# Fitting an antibody to Protein S100-A13

A glutamate in a surface loop of Protein S100-A13, the target, lies where the heavy and light chains of our antibody Fv meet. Arginines share its loop, and an acidic helix runs nearby. Every structure and binding verdict here comes from computation, and none from experiment.

Target sequence: MAAEPLTELEAAIETVVTTFFTFAGREGRKGSLSINEFQELVTQQLPHLLKDVGSLDEKMKSLDVNQDSELKFNEYWRLIGELAKEIRKEKALEIRKK

Starting antibody: VH: QVQLQQSGADLVRPGASVKLSCTASGFTIRYSIMHWVKQRPEQGLEWIGRIIPGSGDTKYAPKFQDKATLTADTSSNTAYLQLSSLTSEDTAVYYCGRLLARPSWGQGTTLTVSS VL: DIVMTQSQKLMSTSVGDRVSITCKASQIIIPFLAWYQQKPGQSPKPLIYLAKIRNTGVPDRFTGSGSGTDFTLTINNVQSDDLADYFCLQKDDLPYTFGAGTKLELK

Numbering runs sequentially along each chain. The loop glutamate, target E27, hydrogen-bonds with heavy H35 and, through its backbone, with heavy R50. On the helix, target E40 forms a salt bridge with light K91. Each step mutates the current lead, beginning with this antibody.

## 1. What do heavy R50→G and D57→E do alongside light L50→F and D92→E?

They bring a large predicted loss. In the lead, heavy R50 bonds to the target's E27 backbone, heavy D57 rests against target R29, light L50 meets target E40, and the light D92 backbone bonds to target R26. The variant cannot be placed reliably. Stripping away the arginine side chain may be costly, but any of the mutations could contribute.

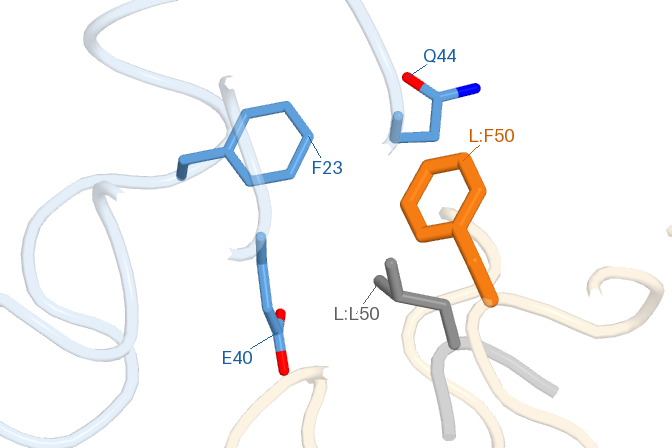
Light L50→F near target F23, E40 and Q44, with the old side chain gray, the new one orange and target residues blue. Only one of the repeated predictions is pictured each time, with dashes for its possible hydrogen bonds; the text goes by what most predictions agree on, which may be fewer bonds.

## 2. How does heavy L100→Y fare in CDR-H3?

It is predicted to bind worse. The leucine nestles among target E27, N36, E37 and E40, between loop and helix. Tyrosine yields no dependable model of the complex, perhaps because its broad, rigid ring suits that space poorly.

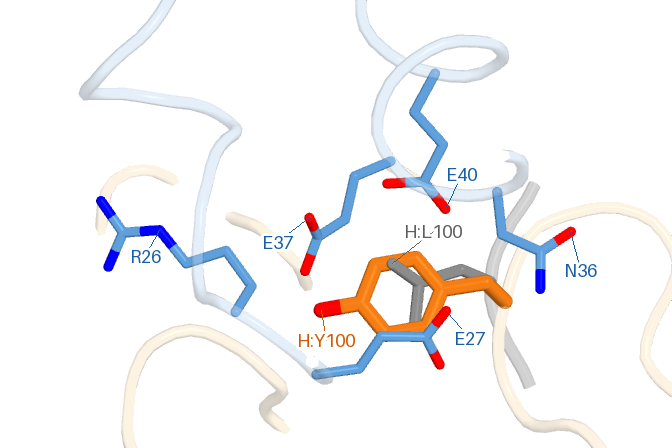
Heavy L100→Y among target R26, E27, N36, E37 and E40.

## 3. What follows from heavy I52→L and R102→Y with light I30→R and F32→K?

The variant comes out far behind in the prediction. Heavy I52 lies against target G28 and R29, while heavy R102 only grazes the target. Light I30 touches target T22, and light F32 covers T22, F23 and R26. The new arrangement is uncertain. Putting positive charges on a partly nonpolar patch beside an arginine could hurt, though those mutations are not tested separately.

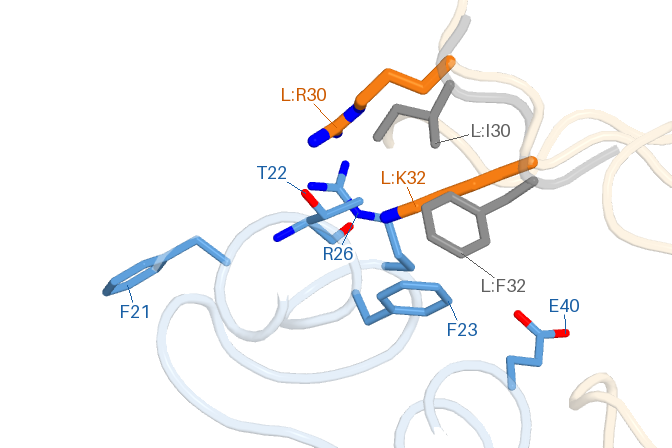
Light F32→K and I30→R near target T22, F23 and R26, with the variant laid onto the earlier pose.

## 4. Does heavy I52→M make a difference?

It is predicted to be harmless, with no real gain. Methionine keeps this CDR-H2 position against target G28 and R29 and also reaches E70. A flexible hydrophobic chain apparently does the same job as isoleucine, so the lead stays.

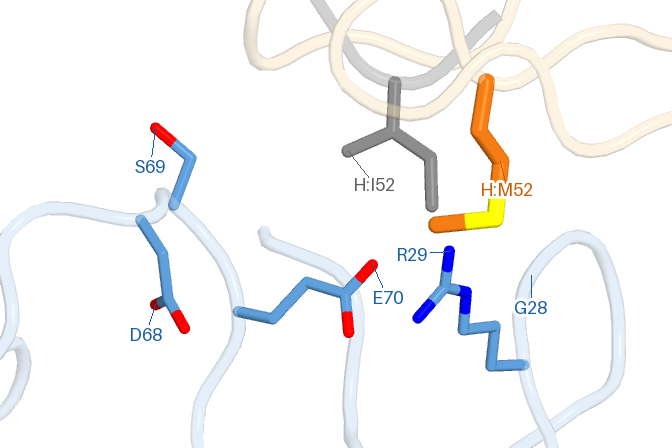
Heavy I52→M beside target G28, R29 and E70.

## 5. What happens with light Y96→R in CDR-L3?

The mutation is predicted to be very harmful. Tyrosine lies against target R26 and E27 while hydrogen-bonding to the R26 backbone. With arginine, the antibody finds no convincing position. Although it could in principle pair with the glutamate, it gives up the ring and brings positive charge near target R26, which may explain the loss.

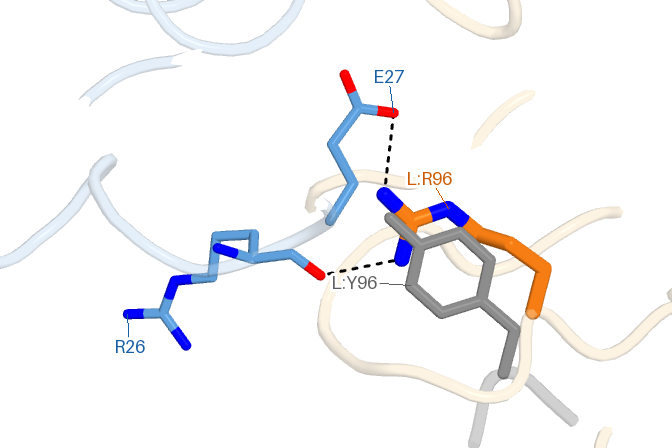
Light Y96→R beside target R26 and E27.

## 6. Where do heavy R30→H, I52→R and A101→K plus light L94→F leave us?

The prediction puts them far behind the current lead. Before the change, the heavy R30 backbone bonds to target S69, heavy I52 adjoins target R29, and light L94 skims the same loop. Heavy A101 sits against target N36, Q39 and E40, with a backbone bond to E40. No trustworthy new contacts are available, so charge repulsion at heavy 52 is only one possible cause.

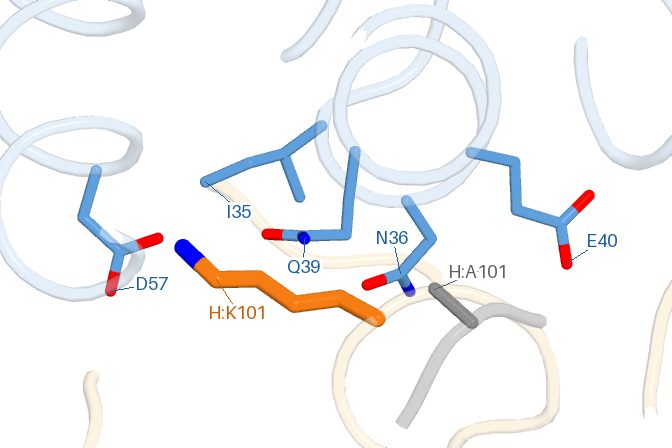
Heavy A101→K near target N36, Q39 and E40, with the variant superimposed on the earlier pose.

## 7. How much does heavy R30→K matter in CDR-H1?

Predicted binding hardly moves, and the lead is unchanged. Both residues bond to target S69 through their backbone. Exchanging one long, positive side chain for another leaves that interaction available.

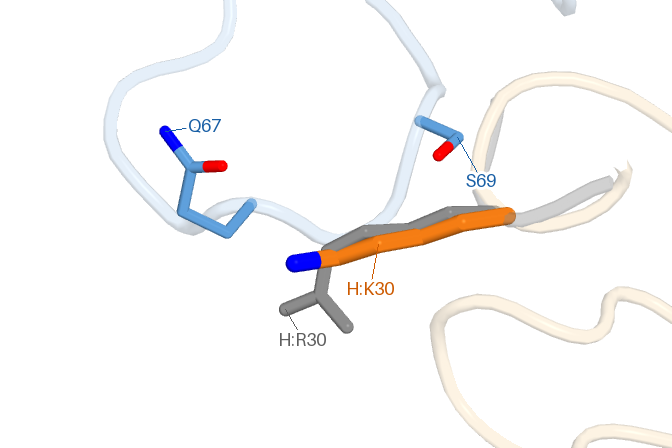
Heavy R30→K near target Q67 and S69.

## 8. What does heavy L100→M do between loop and helix?

This is a predicted gain, and the variant becomes the current lead. Methionine keeps leucine's contacts with target E27, N36, E37 and E40 and extends to R26. Unbranched and flexible, it can probably follow a space that suits leucine less well and the tyrosine of step 2 poorly.

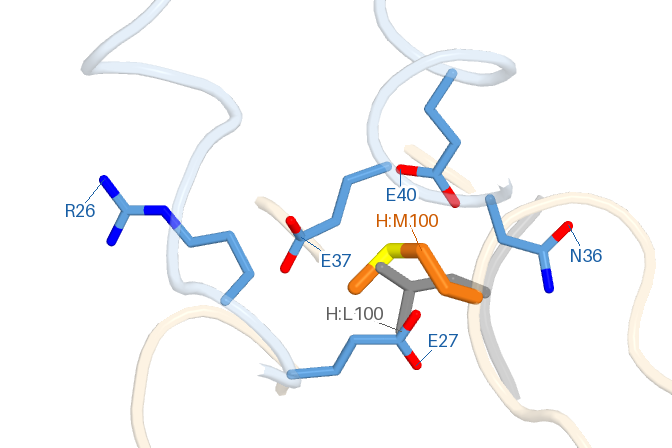
Heavy L100→M among target R26, E27, N36, E37 and E40.

## 9. How does the interface respond to heavy I33→R?

The variant is predicted to bind much worse. This CDR-H1 isoleucine fits against target E27 and S34, and replacing it leaves the binding arrangement unresolved. Arginine may be too long for the space. As in step 5, a nearby glutamate does not guarantee a place for a positive charge.

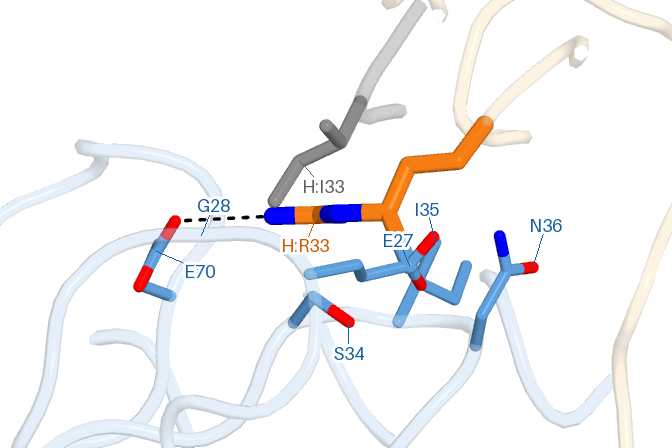
Heavy I33→R near target E27, S34 and N36.

## 10. What comes of heavy S32→N, one position earlier?

It is predicted to be helpful and joins the current lead. Serine only brushes target S69, whereas asparagine hydrogen-bonds to target N36. Its longer reach and its amide, which can both donate and accept hydrogen bonds, plausibly account for the gain. Elsewhere, light L50 picks up contact with target Q44.

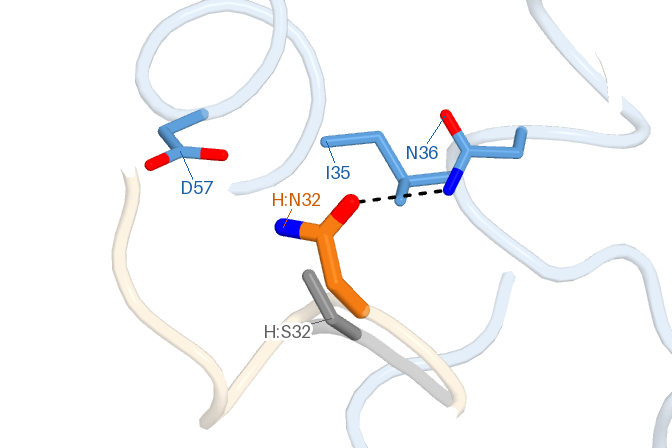
Heavy S32→N near target I35, N36 and D57.

## 11. What is the effect of heavy A101→G?

The prediction is essentially level, so the lead keeps alanine. Glycine gives up the packing against target N36, Q39 and E40 but retains the backbone bond to E40, while light I53 gains contact with target Q44. The backbone may matter more here than the methyl group.

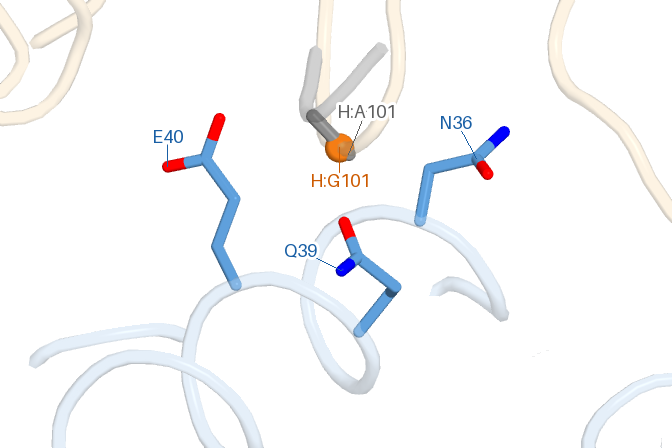
Heavy A101→G beside target N36, Q39 and E40.

## 12. How does light K91→V compare with the current lead?

It comes out behind in the prediction. Valine cannot keep lysine's salt bridge with target E40, though its backbone bonds to target R26. Light L50 gains contact with target T43 but loses Q44, and light Y96 gains a bond to the target's E27 backbone. Heavy N32 and A101 both lose target N36. The new contacts seem insufficient to repay these losses and the missing charge pair.

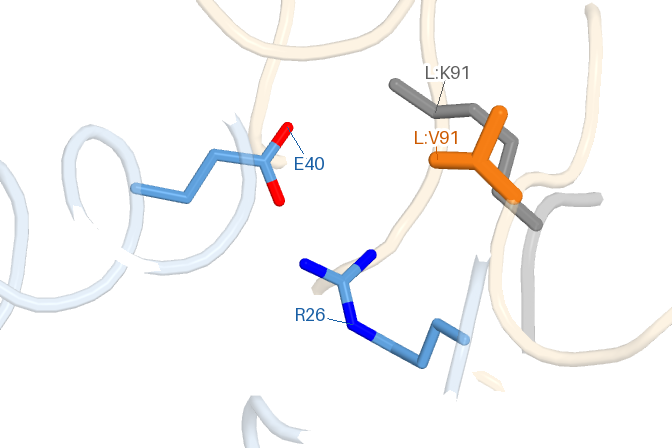
Light K91→V near target R26 and E40.

## 13. What about heavy I52→V, G54→A and D57→V with light L50→Q?

Together they produce a large predicted loss. Light Q50 adds hydrogen bonds to target E40 and Q44, where leucine only packs, and heavy A54, like glycine, stays marginal near target Q67 and S69. However, heavy positions 52 and 57 both let go of target R29, and heavy R50 loses target G28. CDR-H2's retreat from the loop is a likely cause, though no single mutation can be blamed.

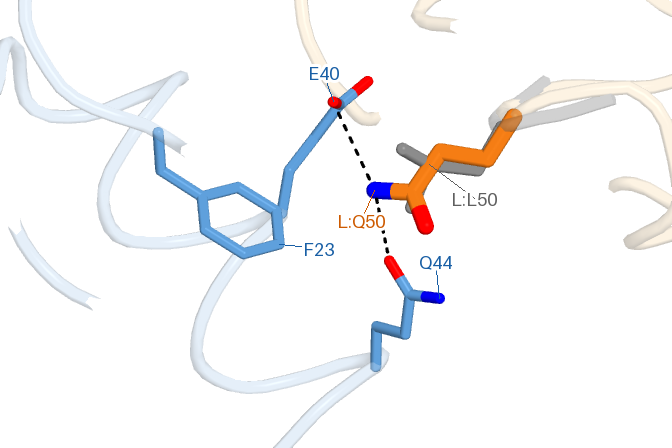
Light L50→Q near target F23, E40 and Q44.

## 14. How do heavy Y31→L and A101→L combine with light I30→Q and L94→Q?

The set is predicted to be strongly harmful. Heavy Y31 spans target I35, D57 and S69, but leucine keeps only S69. Heavy L101 preserves the backbone bond to target E40 while losing N36. Light position 30 gives up its faint contact, and light L50 leaves target Q44. Light Q94 turns a glancing touch into bonds with the target's R26 and E27 backbone, apparently too little to offset the lost packing.

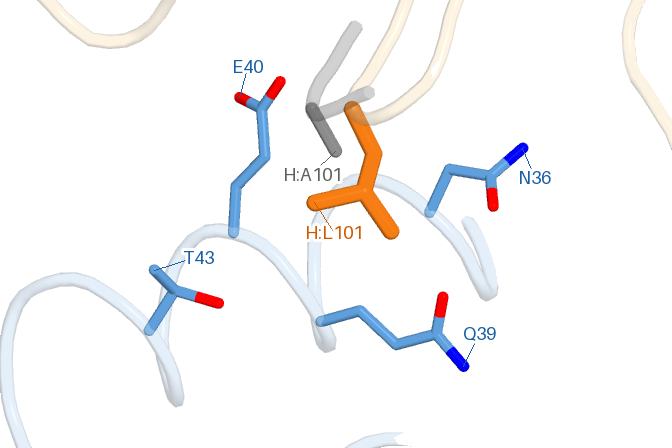
Heavy A101→L near target N36, Q39, E40 and T43.

## 15. What does heavy A101→V do on its own?

Binding is predicted to be worse. Valine still touches target Q39 and E40, and light F32 gains contact with E40, but heavy 101 loses both target N36 and its backbone bond to E40. Glycine also lacks the N36 contact without penalty, so the hydrogen bond is the likelier cause. Branching next to the backbone may disturb its geometry.

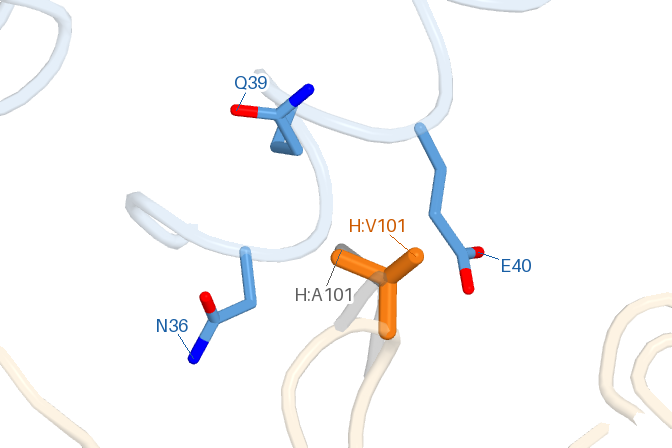
Heavy A101→V beside target N36, Q39 and E40.

## 16. And heavy A101→Y at the same position?

Tyrosine is predicted to be neutral, and the lead stands. It retains alanine's contacts with target N36, Q39 and E40, including the backbone bond, while light I30 settles against target T22. Size alone therefore seems not to be valine's problem: both glycine and tyrosine keep the bond and hold level.

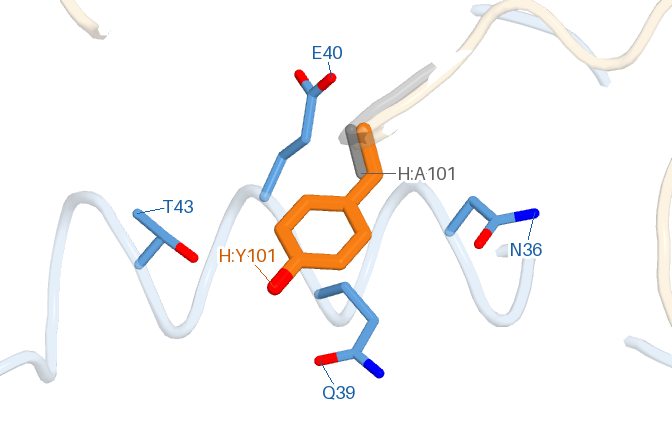
Heavy A101→Y near target N36, Q39, E40 and T43.

## 17. What results from heavy I29→F, S55→N, M100→R and A101→G?

The combination comes out ahead in the prediction and becomes the current lead. Heavy R100 keeps contact with target R26 and E27, drops N36 and E37, and forms a salt bridge with E40. Heavy G101 sheds alanine's packing but keeps its backbone bond to that glutamate. Heavy N55 bonds to the target's D68 backbone, where serine only grazes R29. Heavy 29 makes no lasting target contact before or after.

Elsewhere, light D93 pairs with target R26 and light L94 meets target E27. Light K91 and Y49 release target E40, and heavy R30 loses its bond to target S69. Arginine seems to take over the pairing with E40, but the gain belongs to the whole set.

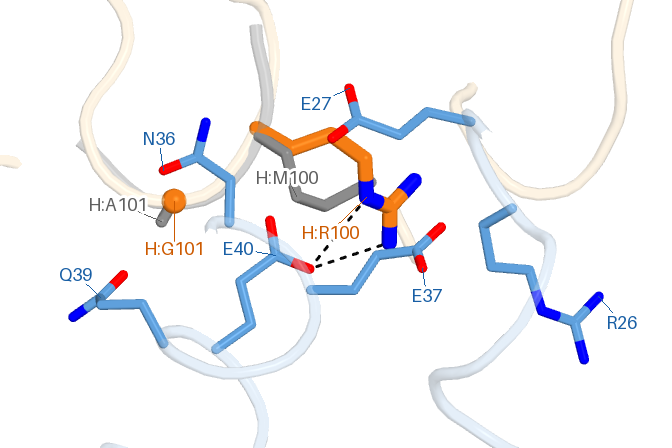
Heavy M100→R and A101→G near target R26, E27, N36 and E40.

## 18. How do heavy I52→E, D57→E and G101→L fare with light F32→Y?

A large predicted loss follows. In the current lead, heavy I52 lies against target R29, heavy D57 forms a salt bridge with it, heavy G101 bonds to target E40, and light F32 covers target T22, F23 and R26. The variant has no credible placement. Adding negative charge near an arginine might look attractive, but these contacts cannot tell us which mutations spoil the fit.

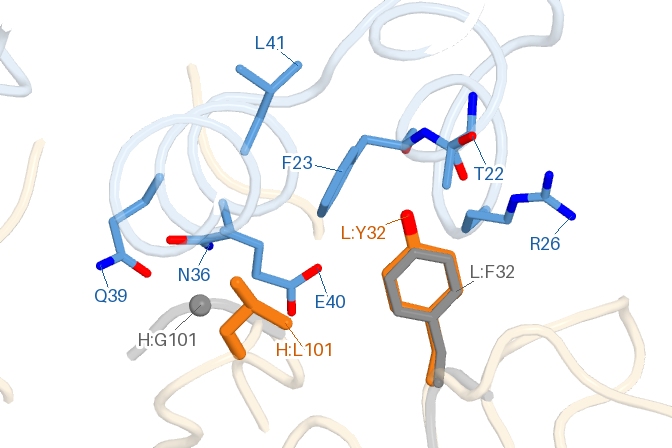
Light F32→Y and heavy G101→L near target T22, F23, R26 and E40, with the variant overlaid on the earlier pose.

## The finished design and what the target wants

The best design is the one from step 17, carrying heavy I29→F, S32→N, S55→N, L100→R and A101→G. It is predicted to bind far better than the starting antibody, and its modelled interface is moderately confident.

Final sequence: VH: QVQLQQSGADLVRPGASVKLSCTASGFTFRYNIMHWVKQRPEQGLEWIGRIIPGNGDTKYAPKFQDKATLTADTSSNTAYLQLSSLTSEDTAVYYCGRLRGRPSWGQGTTLTVSS VL: DIVMTQSQKLMSTSVGDRVSITCKASQIIIPFLAWYQQKPGQSPKPLIYLAKIRNTGVPDRFTGSGSGTDFTLTINNVQSDDLADYFCLQKDDLPYTFGAGTKLELK

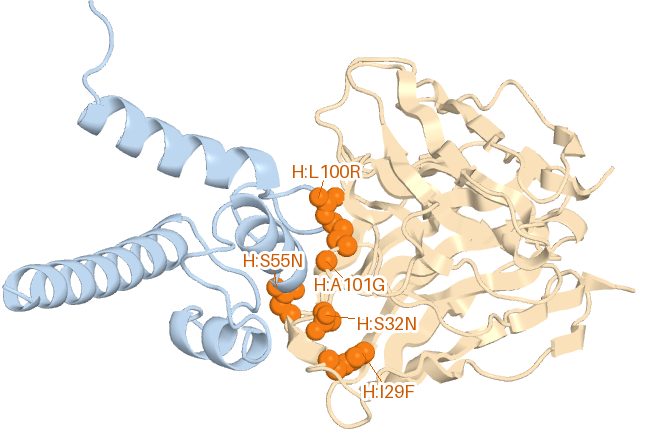
The final complex, with the target pale blue, the antibody pale orange and side chains that differ from the start shown as orange spheres.

On the target's R26–R29 loop, the predictions favor tyrosine at light 96, compact isoleucine at heavy 33, and isoleucine or methionine at heavy 52. Heavy H35, R50 and D57 and light D92 and D93 supply polar partners there, while light F32 and heavy Y31 provide aromatic packing on either side, though none of these is tested alone.

Along the helix, the predictions favor an amide at heavy 32 for target N36 and a positive partner for target E40. Heavy 100 does best with a long, flexible side chain, either methionine or, in combination, arginine. Heavy 101 can be alanine, glycine or tyrosine, each keeping the backbone bond to target E40.

They disfavor arginine at heavy 33 or light 96, tyrosine at heavy 100, valine at heavy 101, and valine at light 91 while that lysine supplies the salt bridge. Extra hydrogen bonds are not expected to rescue a design that gives up its hold on the loop or its aromatic packing.